The binder covered a helical face of PhoU, an archaeal phosphate-specific transport system accessory protein, where a largely hydrophobic patch adjoined a stretch rich in arginines and acidic side chains. The binder itself was a 63-residue minibinder with two helices. All structures and binding outcomes described here came from computer prediction, and none was measured in the laboratory.

Target sequence: MTRNKFEQQLAEIKKRLLSMGSLSEELIGLSVQSLKDQDEELAKKVIASDKQIDREYVNIEKKIMRTIAMQAPVAGDLRLLLTALKNATDIERLGDYAKDIAEIALRHKDEEYITKLINIPRMNEIALSMVQISLESFETEDADMARQVHPMDDEVDSLYDRTFRLLTTYILENPKNISQAFSLMLVARHLERVADHALNIANRTIYLKEGDIQYI

Starting binder sequence: MKKLKIKDKRKLKALKDFLYELFDAFDRYRDSRGYDGSGRDYDTLAELSKELEELLKKFLKLL

This is the structural model for those sequences.
Amino acid sequence: MTRNKFEQQLAEIKKRLLSMGSLSEELIGLSVQSLKDQDEELAKKVIASDKQIDREYVNIEKKIMRTIAMQAPVAGDLRLLLTALKNATDIERLGDYAKDIAEIALRHKDEEYITKLINIPRMNEIALSMVQISLESFETEDADMARQVHPMDDEVDSLYDRTFRLLTTYILENPKNISQAFSLMLVARHLERVADHALNIANRTIYLKEGDIQYI
Amino acid sequence: MKKLKIKDKRKLKALKDFLYELFDAFDRYRDSRGYDGSGRDYDTLAELSKELEELLKKFLKLL
């Protein structure tokens, strides 16, 4: 009875965490779409949606705290709940990045872009896939799945580096490019940070399963 | 063309290093203020971003 109740609470926490992750993926995706399409209404919608992630974080935190208080979990069960809370913290940060990207889209909505955004959409695609894989790996406690995130992070880092170098050349060539180039660098930085948060989530799953301290 | 390419590479590296410093400062500021929900933190981040852009403009004049 008590063990079944704990497992039910844990399954519910994991389900809410996946739902929060899906919301964060959607908002980041829409934020990059608003930048690409210069869609003012979509950017405003993303900015207005910031409260949804914050509310889900508070709900998950409260449920974890109640589960600890009511079930008194120890050892591996407590570590699993604390890991879920750390994962929720990472996902909550993604909402801020989505909002920042959408605000950049609004700032430049009436400008012609100095370059195509080719690397930024690709970075977005990979980073969002990393979030999905990392959370699924936590839900299923699958360290092999979690490891798939490592080479994906290497690719995002490479795309970030190339994007940064390209935009730096635009800044050097024409002072009129500064504002847009700086803004696009911030977008790429935010997407690299999204990937970093997904990597943290994946590494915690590996640590839970294998105990190797290099993953924390 | 030849010597200008080498001098341009030095300027590019200097600018890249400066930009990494700016973004690292922005991230550290953001991470330190992300949890209190004050709204003030949010306004300060927007002001910080604009100030960093102005610092970049000044750096480019010296470069």

Each design was made by swapping residues in the baseline, meaning the best binder up to that point, and was judged against it.

## Design 1: L12Q/D27Q/G34E

L12Q/D27Q/G34E appeared to impair predicted binding severely, leaving no reliable pose. In the baseline, binder L12 lay against target T169 and L172, binder D27 formed a salt bridge with target R189, and loop residue G34 made no steady contact. Losing the charge pair was a plausible cause, but the swaps could not be separated.

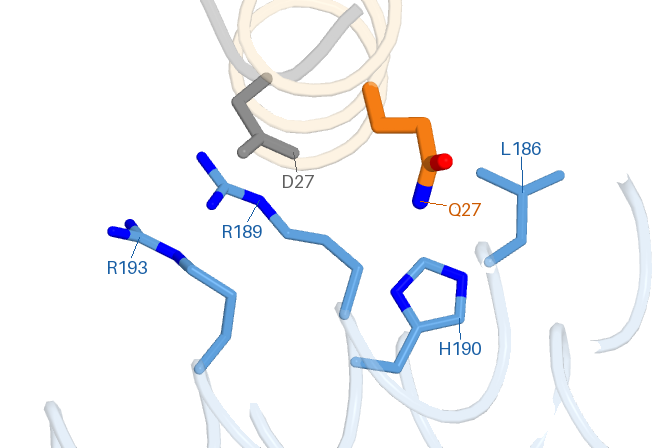
D27Q, laid onto the earlier pose near target L186, R189, H190 and R193, with the old side chain gray, the new one orange and target residues blue. The close-ups each come from a single predicted structure, whose polar contacts are dashed; some don't hold up in repeat predictions, and the text doesn't count them.

## Design 2: F23L

Here F23L lowered predicted binding sharply. Binder F23, on the first helix, had nestled among target F164, F182, M185 and L186, and the variant could not be placed with confidence. Leucine is also nonpolar, so hydrophobicity alone was apparently not enough in this setting.

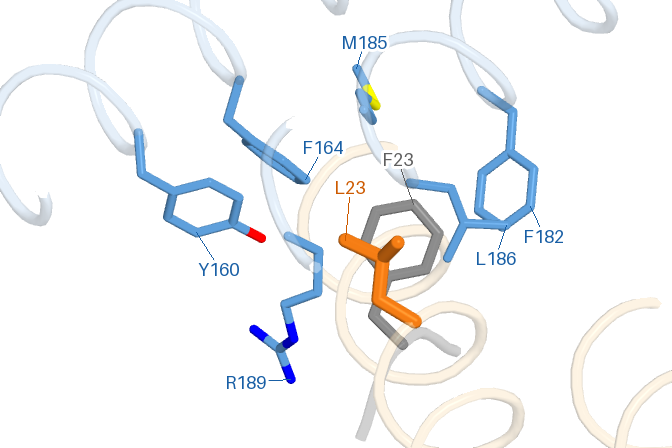
F23L among target Y160, F164, F182, M185, L186 and R189.

## Design 3: E53D

Of the baseline and the E53D variant, the better predicted binder was the baseline, by far. Binder E53, on the second helix, had rested against target S179. Aspartate kept the charge on a shorter side chain, yet no dependable complex emerged. That modest contact did not explain so large a loss.

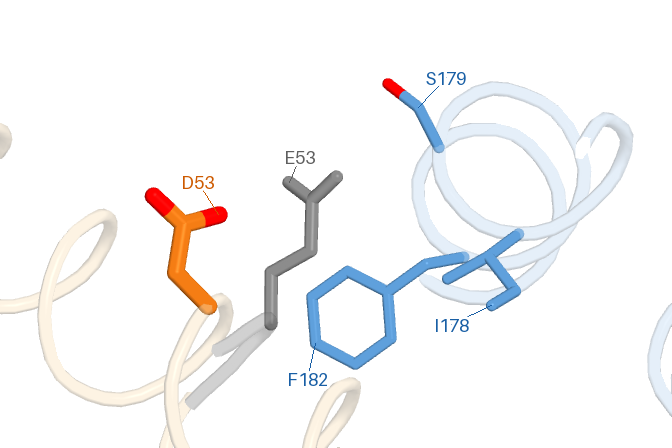
E53D, laid onto the earlier pose beside target I178, S179 and F182.

## Design 4: L12Y

L12Y appeared to improve predicted binding. Binder L12 had touched target T169 and L172, whereas the tyrosine lay against target T168 and T169. Its broad ring may have covered this part of the target helix better. The swap was carried into the baseline.

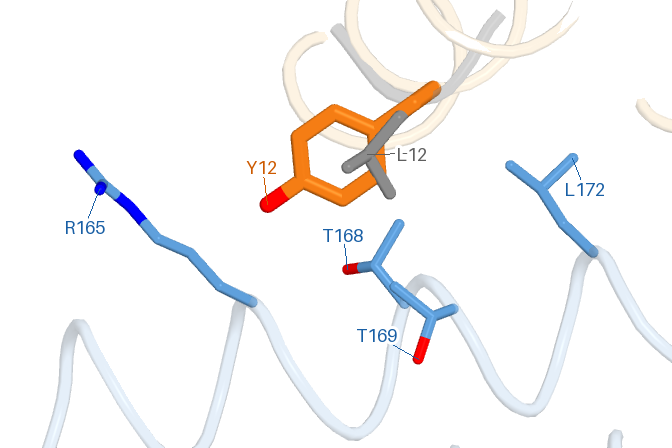
L12Y beside target R165, T168, T169 and L172.

## Design 5: L15P/L22A/L60Q

Here L15P/L22A/L60Q greatly lowered predicted binding, and no credible pose remained. Binder L15 had contacted target T168, I171 and L172, binder L60 had met target I171 and I178, and binder L22 had grazed target F182. Proline tends to break helices and glutamine is a poor partner for isoleucines, so either could have contributed.

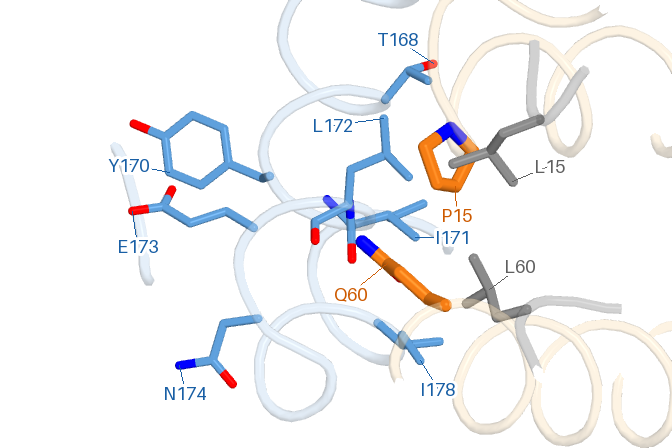
L15P and L60Q, laid onto the earlier pose near target T168, I171, L172 and I178.

## Design 6: L52F/E53D/L63M

Between the baseline and the L52F/E53D/L63M variant, neither was clearly the better predicted binder, so the baseline stood. Binder F52 settled against target F182, which leucine had only brushed, and position 63 stayed marginal. Binder D53 retained the salt bridge to target R107 that E53 made in this baseline, left target F182 for I178 and hydrogen-bonded to target S179.

Losses along the first helix, including the hydrogen bond from binder Y20 to target D161, may have offset the gains. Aspartate at 53 was tolerated here, so its effect in design 3 seemed to depend on the surrounding sequence.

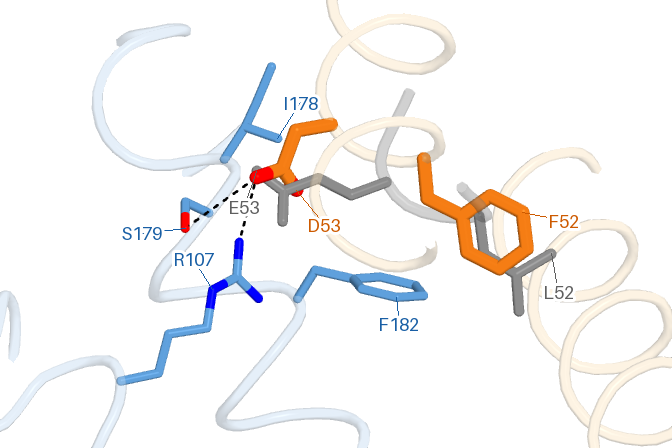
E53D and L52F with target R107, I178, S179 and F182.

## Design 7: Y12Q

Y12Q appeared to impair modelled binding. In place of the ring lying on target T168 and T169, glutamine hydrogen-bonded to target T168 and the R165 backbone and touched L172. Binder L19 also lost contact with target T168. The new hydrogen bonds apparently did not make up for the aromatic packing.

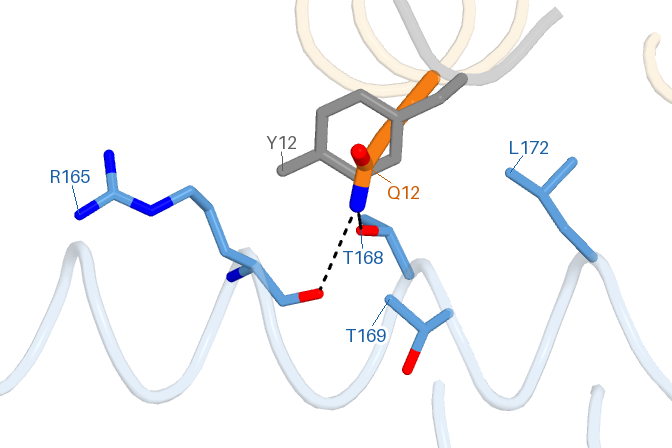
Y12Q beside target R165, T168, T169 and L172.

## Design 8: Y12N/L52F/L56N

Here Y12N/L52F/L56N lowered predicted binding steeply, and the binder's placement became uncertain. The swaps removed the ring from target T168 and T169 and made binder L56, which had leaned on target F182, polar. Since L52F had been tolerated in design 6, the asparagines were the likelier causes.

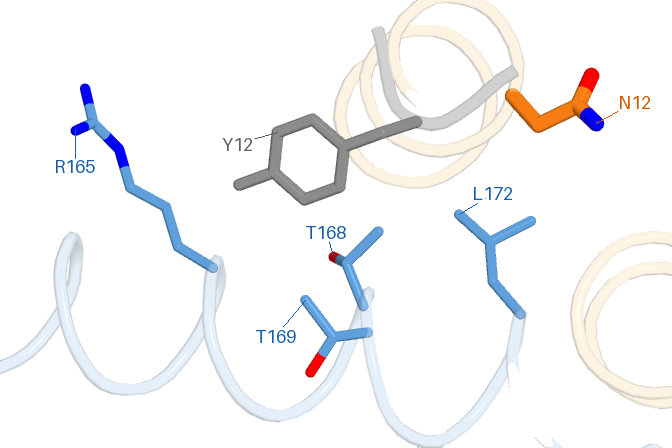
Y12N, laid onto the earlier pose near target R165, T168, T169 and L172.

## Design 9: L15I

Of the baseline and the L15I variant, neither came out ahead in predicted binding. Isoleucine kept the contacts with target T168 and L172 but lost I171. A few other first-helix contacts dropped away, while binder E53 gained a hydrogen bond to target S179. Either aliphatic shape seemed to serve, and the baseline kept leucine.

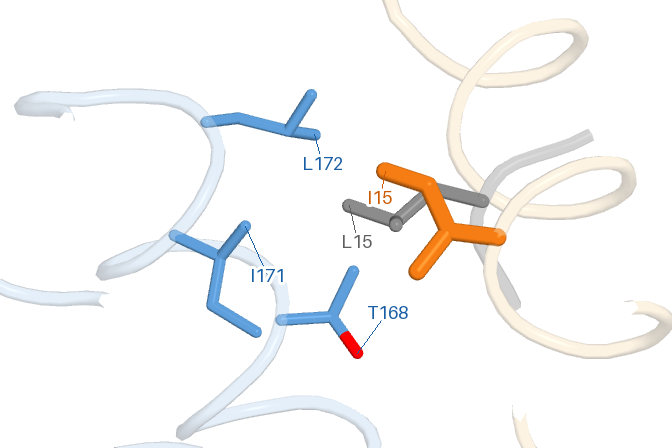
L15I against target T168, I171 and L172.

## Design 10: K11R/D27Q/L60N

K11R/D27Q/L60N appeared to weaken predicted binding drastically, with no trustworthy pose. Binder K11 had touched target L172, binder D27 had paired with target R189, and binder L60 had covered target I171 and I178. Neutralizing position 27 and making position 60 polar echoed designs 1 and 5, though neither change was tested alone.

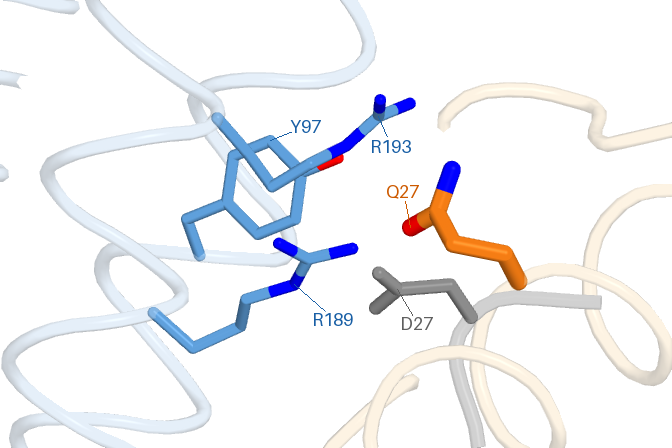
D27Q, laid onto the earlier pose near target Y97, R189 and R193.

## Design 11: L4Q

Here L4Q kept predicted binding steady and was not retained. Neither side chain at this binder loop position made a lasting contact with the target, which probably explained the indifference.

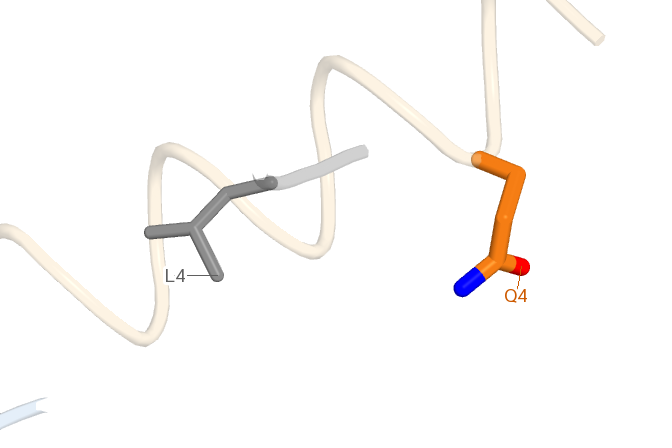
L4Q, with the old binder laid onto the new pose and no target residue near enough to draw.

## Design 12: D27E/R30E/A46L

Between the baseline and the D27E/R30E/A46L variant, the prediction strongly favored the baseline, and the variant had no convincing pose. Binder D27 had paired with target R189, while binder R30 lay on target Y97 and formed a salt bridge with D100. Binder A46 had no stable contact. Glutamate at 30 may have been repelled by target D100, although the longer acid at 27 or the bulkier residue at 46 could also have mattered.

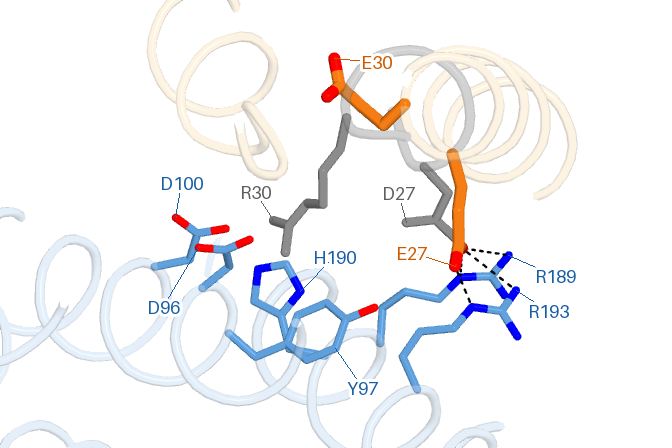
D27E and R30E with target D96, Y97, D100, R189, H190 and R193.

## Design 13: L15I/L22M/F26R

L15I/L22M/F26R appeared to have little effect on predicted binding, and the baseline stayed. Binder F26 had rested on target L186 and H190; arginine kept the L186 contact and formed a salt bridge with target D100. Binder I15 again lost target I171, and binder M22 only skimmed target F182. The new charge pairing may have been balanced by losses such as the contact between binder F23 and target F164.

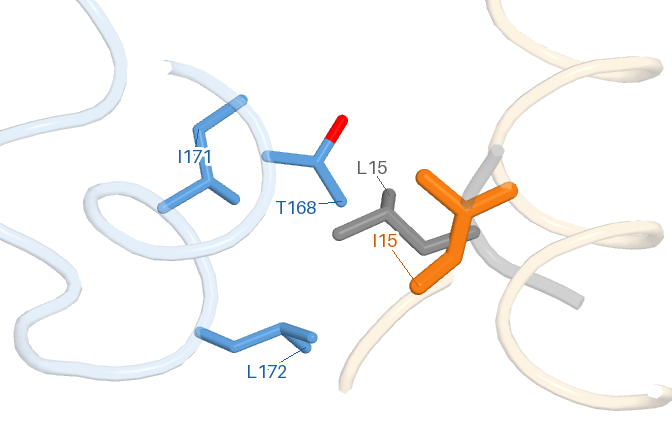
L15I beside target T168, I171 and L172.

## Design 14: K2H

Here K2H left predicted binding about level and was not adopted. Binder K2 had touched target E173, while histidine found no consistent partner, suggesting that this loop contact contributed little.

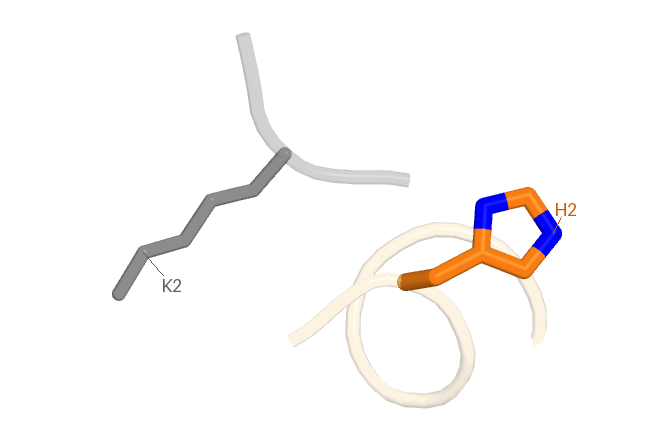
K2H, with the old binder laid onto the new pose and no target residue close enough to show.

## Design 15: L22K

Of the baseline and the L22K variant, neither was predicted to bind appreciably better, so leucine stayed. Lysine gave up a glancing contact with target F182. Some first-helix contacts also disappeared, while binder R33 gained a salt bridge with target D96. Position 22 was probably exposed enough to accept a charge.

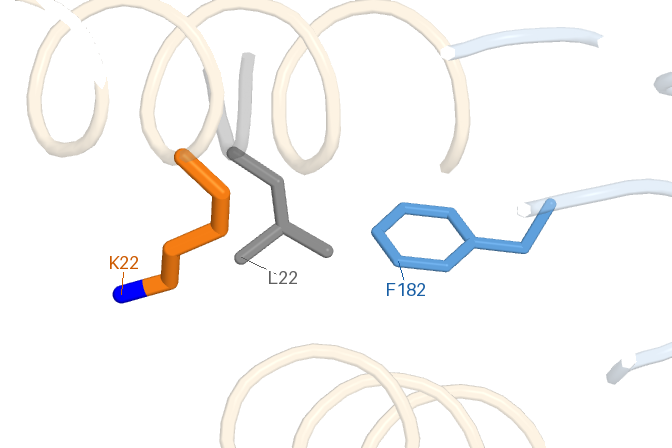
L22K near target F182.

## Design 16: F23V/F26Y/L55E

F23V/F26Y/L55E appeared to improve predicted binding greatly, and all three swaps entered the baseline. Binder V23 still reached target F164, F182, L186 and R189, though not M185. Binder Y26 kept target L186 but left H190, and position 55 had no steady contact before or after. Elsewhere, binder Y12 gained a hydrogen bond to the target R165 backbone, binder R30 gained one to target Y97, and binder L22 closed onto target F182.

Those scattered gains suggested that the first helix had seated better, but no single swap could be credited. Given the result for F23L, a smaller residue at 23 was not a sufficient explanation; valine's shape or its companion swaps may have mattered.

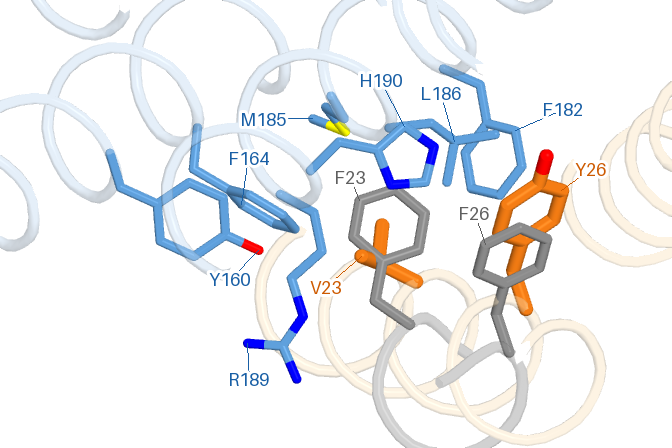
F23V and F26Y among target F164, F182, M185, L186, R189 and H190.

## Design 17: R30F

Here R30F raised predicted binding and was kept. Binder R30 had hydrogen-bonded to target Y97 and formed a salt bridge with D100. Phenylalanine gave up both bonds and lay against target D96, Y97, D100 and H190. Binder Y26 now hydrogen-bonded to target D100, binder V23 reached target M185, and binder D27 pressed against target R193. The ring apparently suited the aromatic surfaces within this charged region, while the nearby tyrosine supplied the acid with a polar partner.

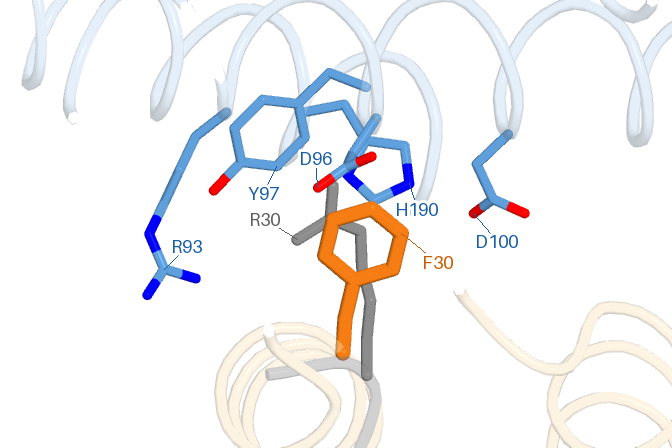
R30F with target R93, D96, Y97, D100 and H190.

## The final design

Design 17 was the best overall. It carried L12Y/F23V/F26Y/R30F/L55E and was predicted to bind far better than the starting binder, with a confidently modelled interface.

Final sequence: MKKLKIKDKRKYKALKDFLYELVDAYDRYFDSRGYDGSGRDYDTLAELSKELEEELKKFLKLL

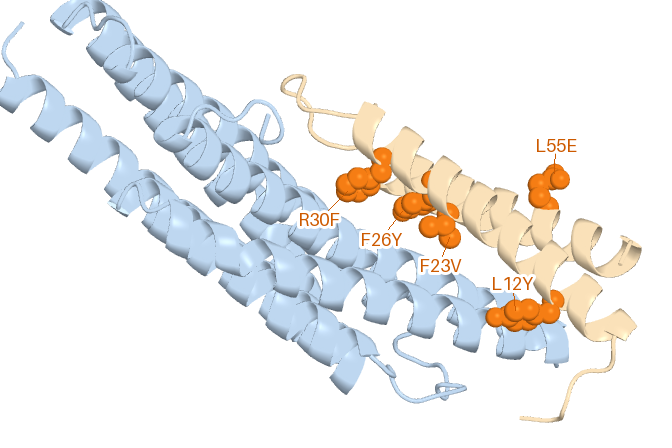
The whole final complex, with the target pale blue, the binder pale orange and side chains that differ from the start as orange spheres.

## What PhoU wanted from a binder

The predictions favored continuous nonpolar cover over the target's hydrophobic patch. Binder L15, L19 and V23 together covered target F164, T168, I171, L172, F182, M185 and L186, while binder L56 and L60 held target I171 and I178. Position 15 accepted isoleucine, but position 23 was selective: leucine fared badly, and valine was tested only alongside Y26 and E55.

Aromatic residues were favored at either end of this strip. Tyrosine at binder position 12 outdid leucine and glutamine, and phenylalanine at 30 outdid arginine, each in a single-swap comparison. In the charged region, binder D24, D27 and D31 paired with target R189 or R193, and binder Y20 and Y26 hydrogen-bonded to target D161 and D100, respectively.

The predictions argued against an amide side chain at binder position 12 and gave mixed results for aspartate at 53. Proline at 15, polar residues at 56 or 60, replacement of D27 and an acid at 30 also looked worth avoiding, though that evidence came only from combined swaps. Binder positions 2, 4 and 22 each accepted a single swap with little predicted cost or benefit.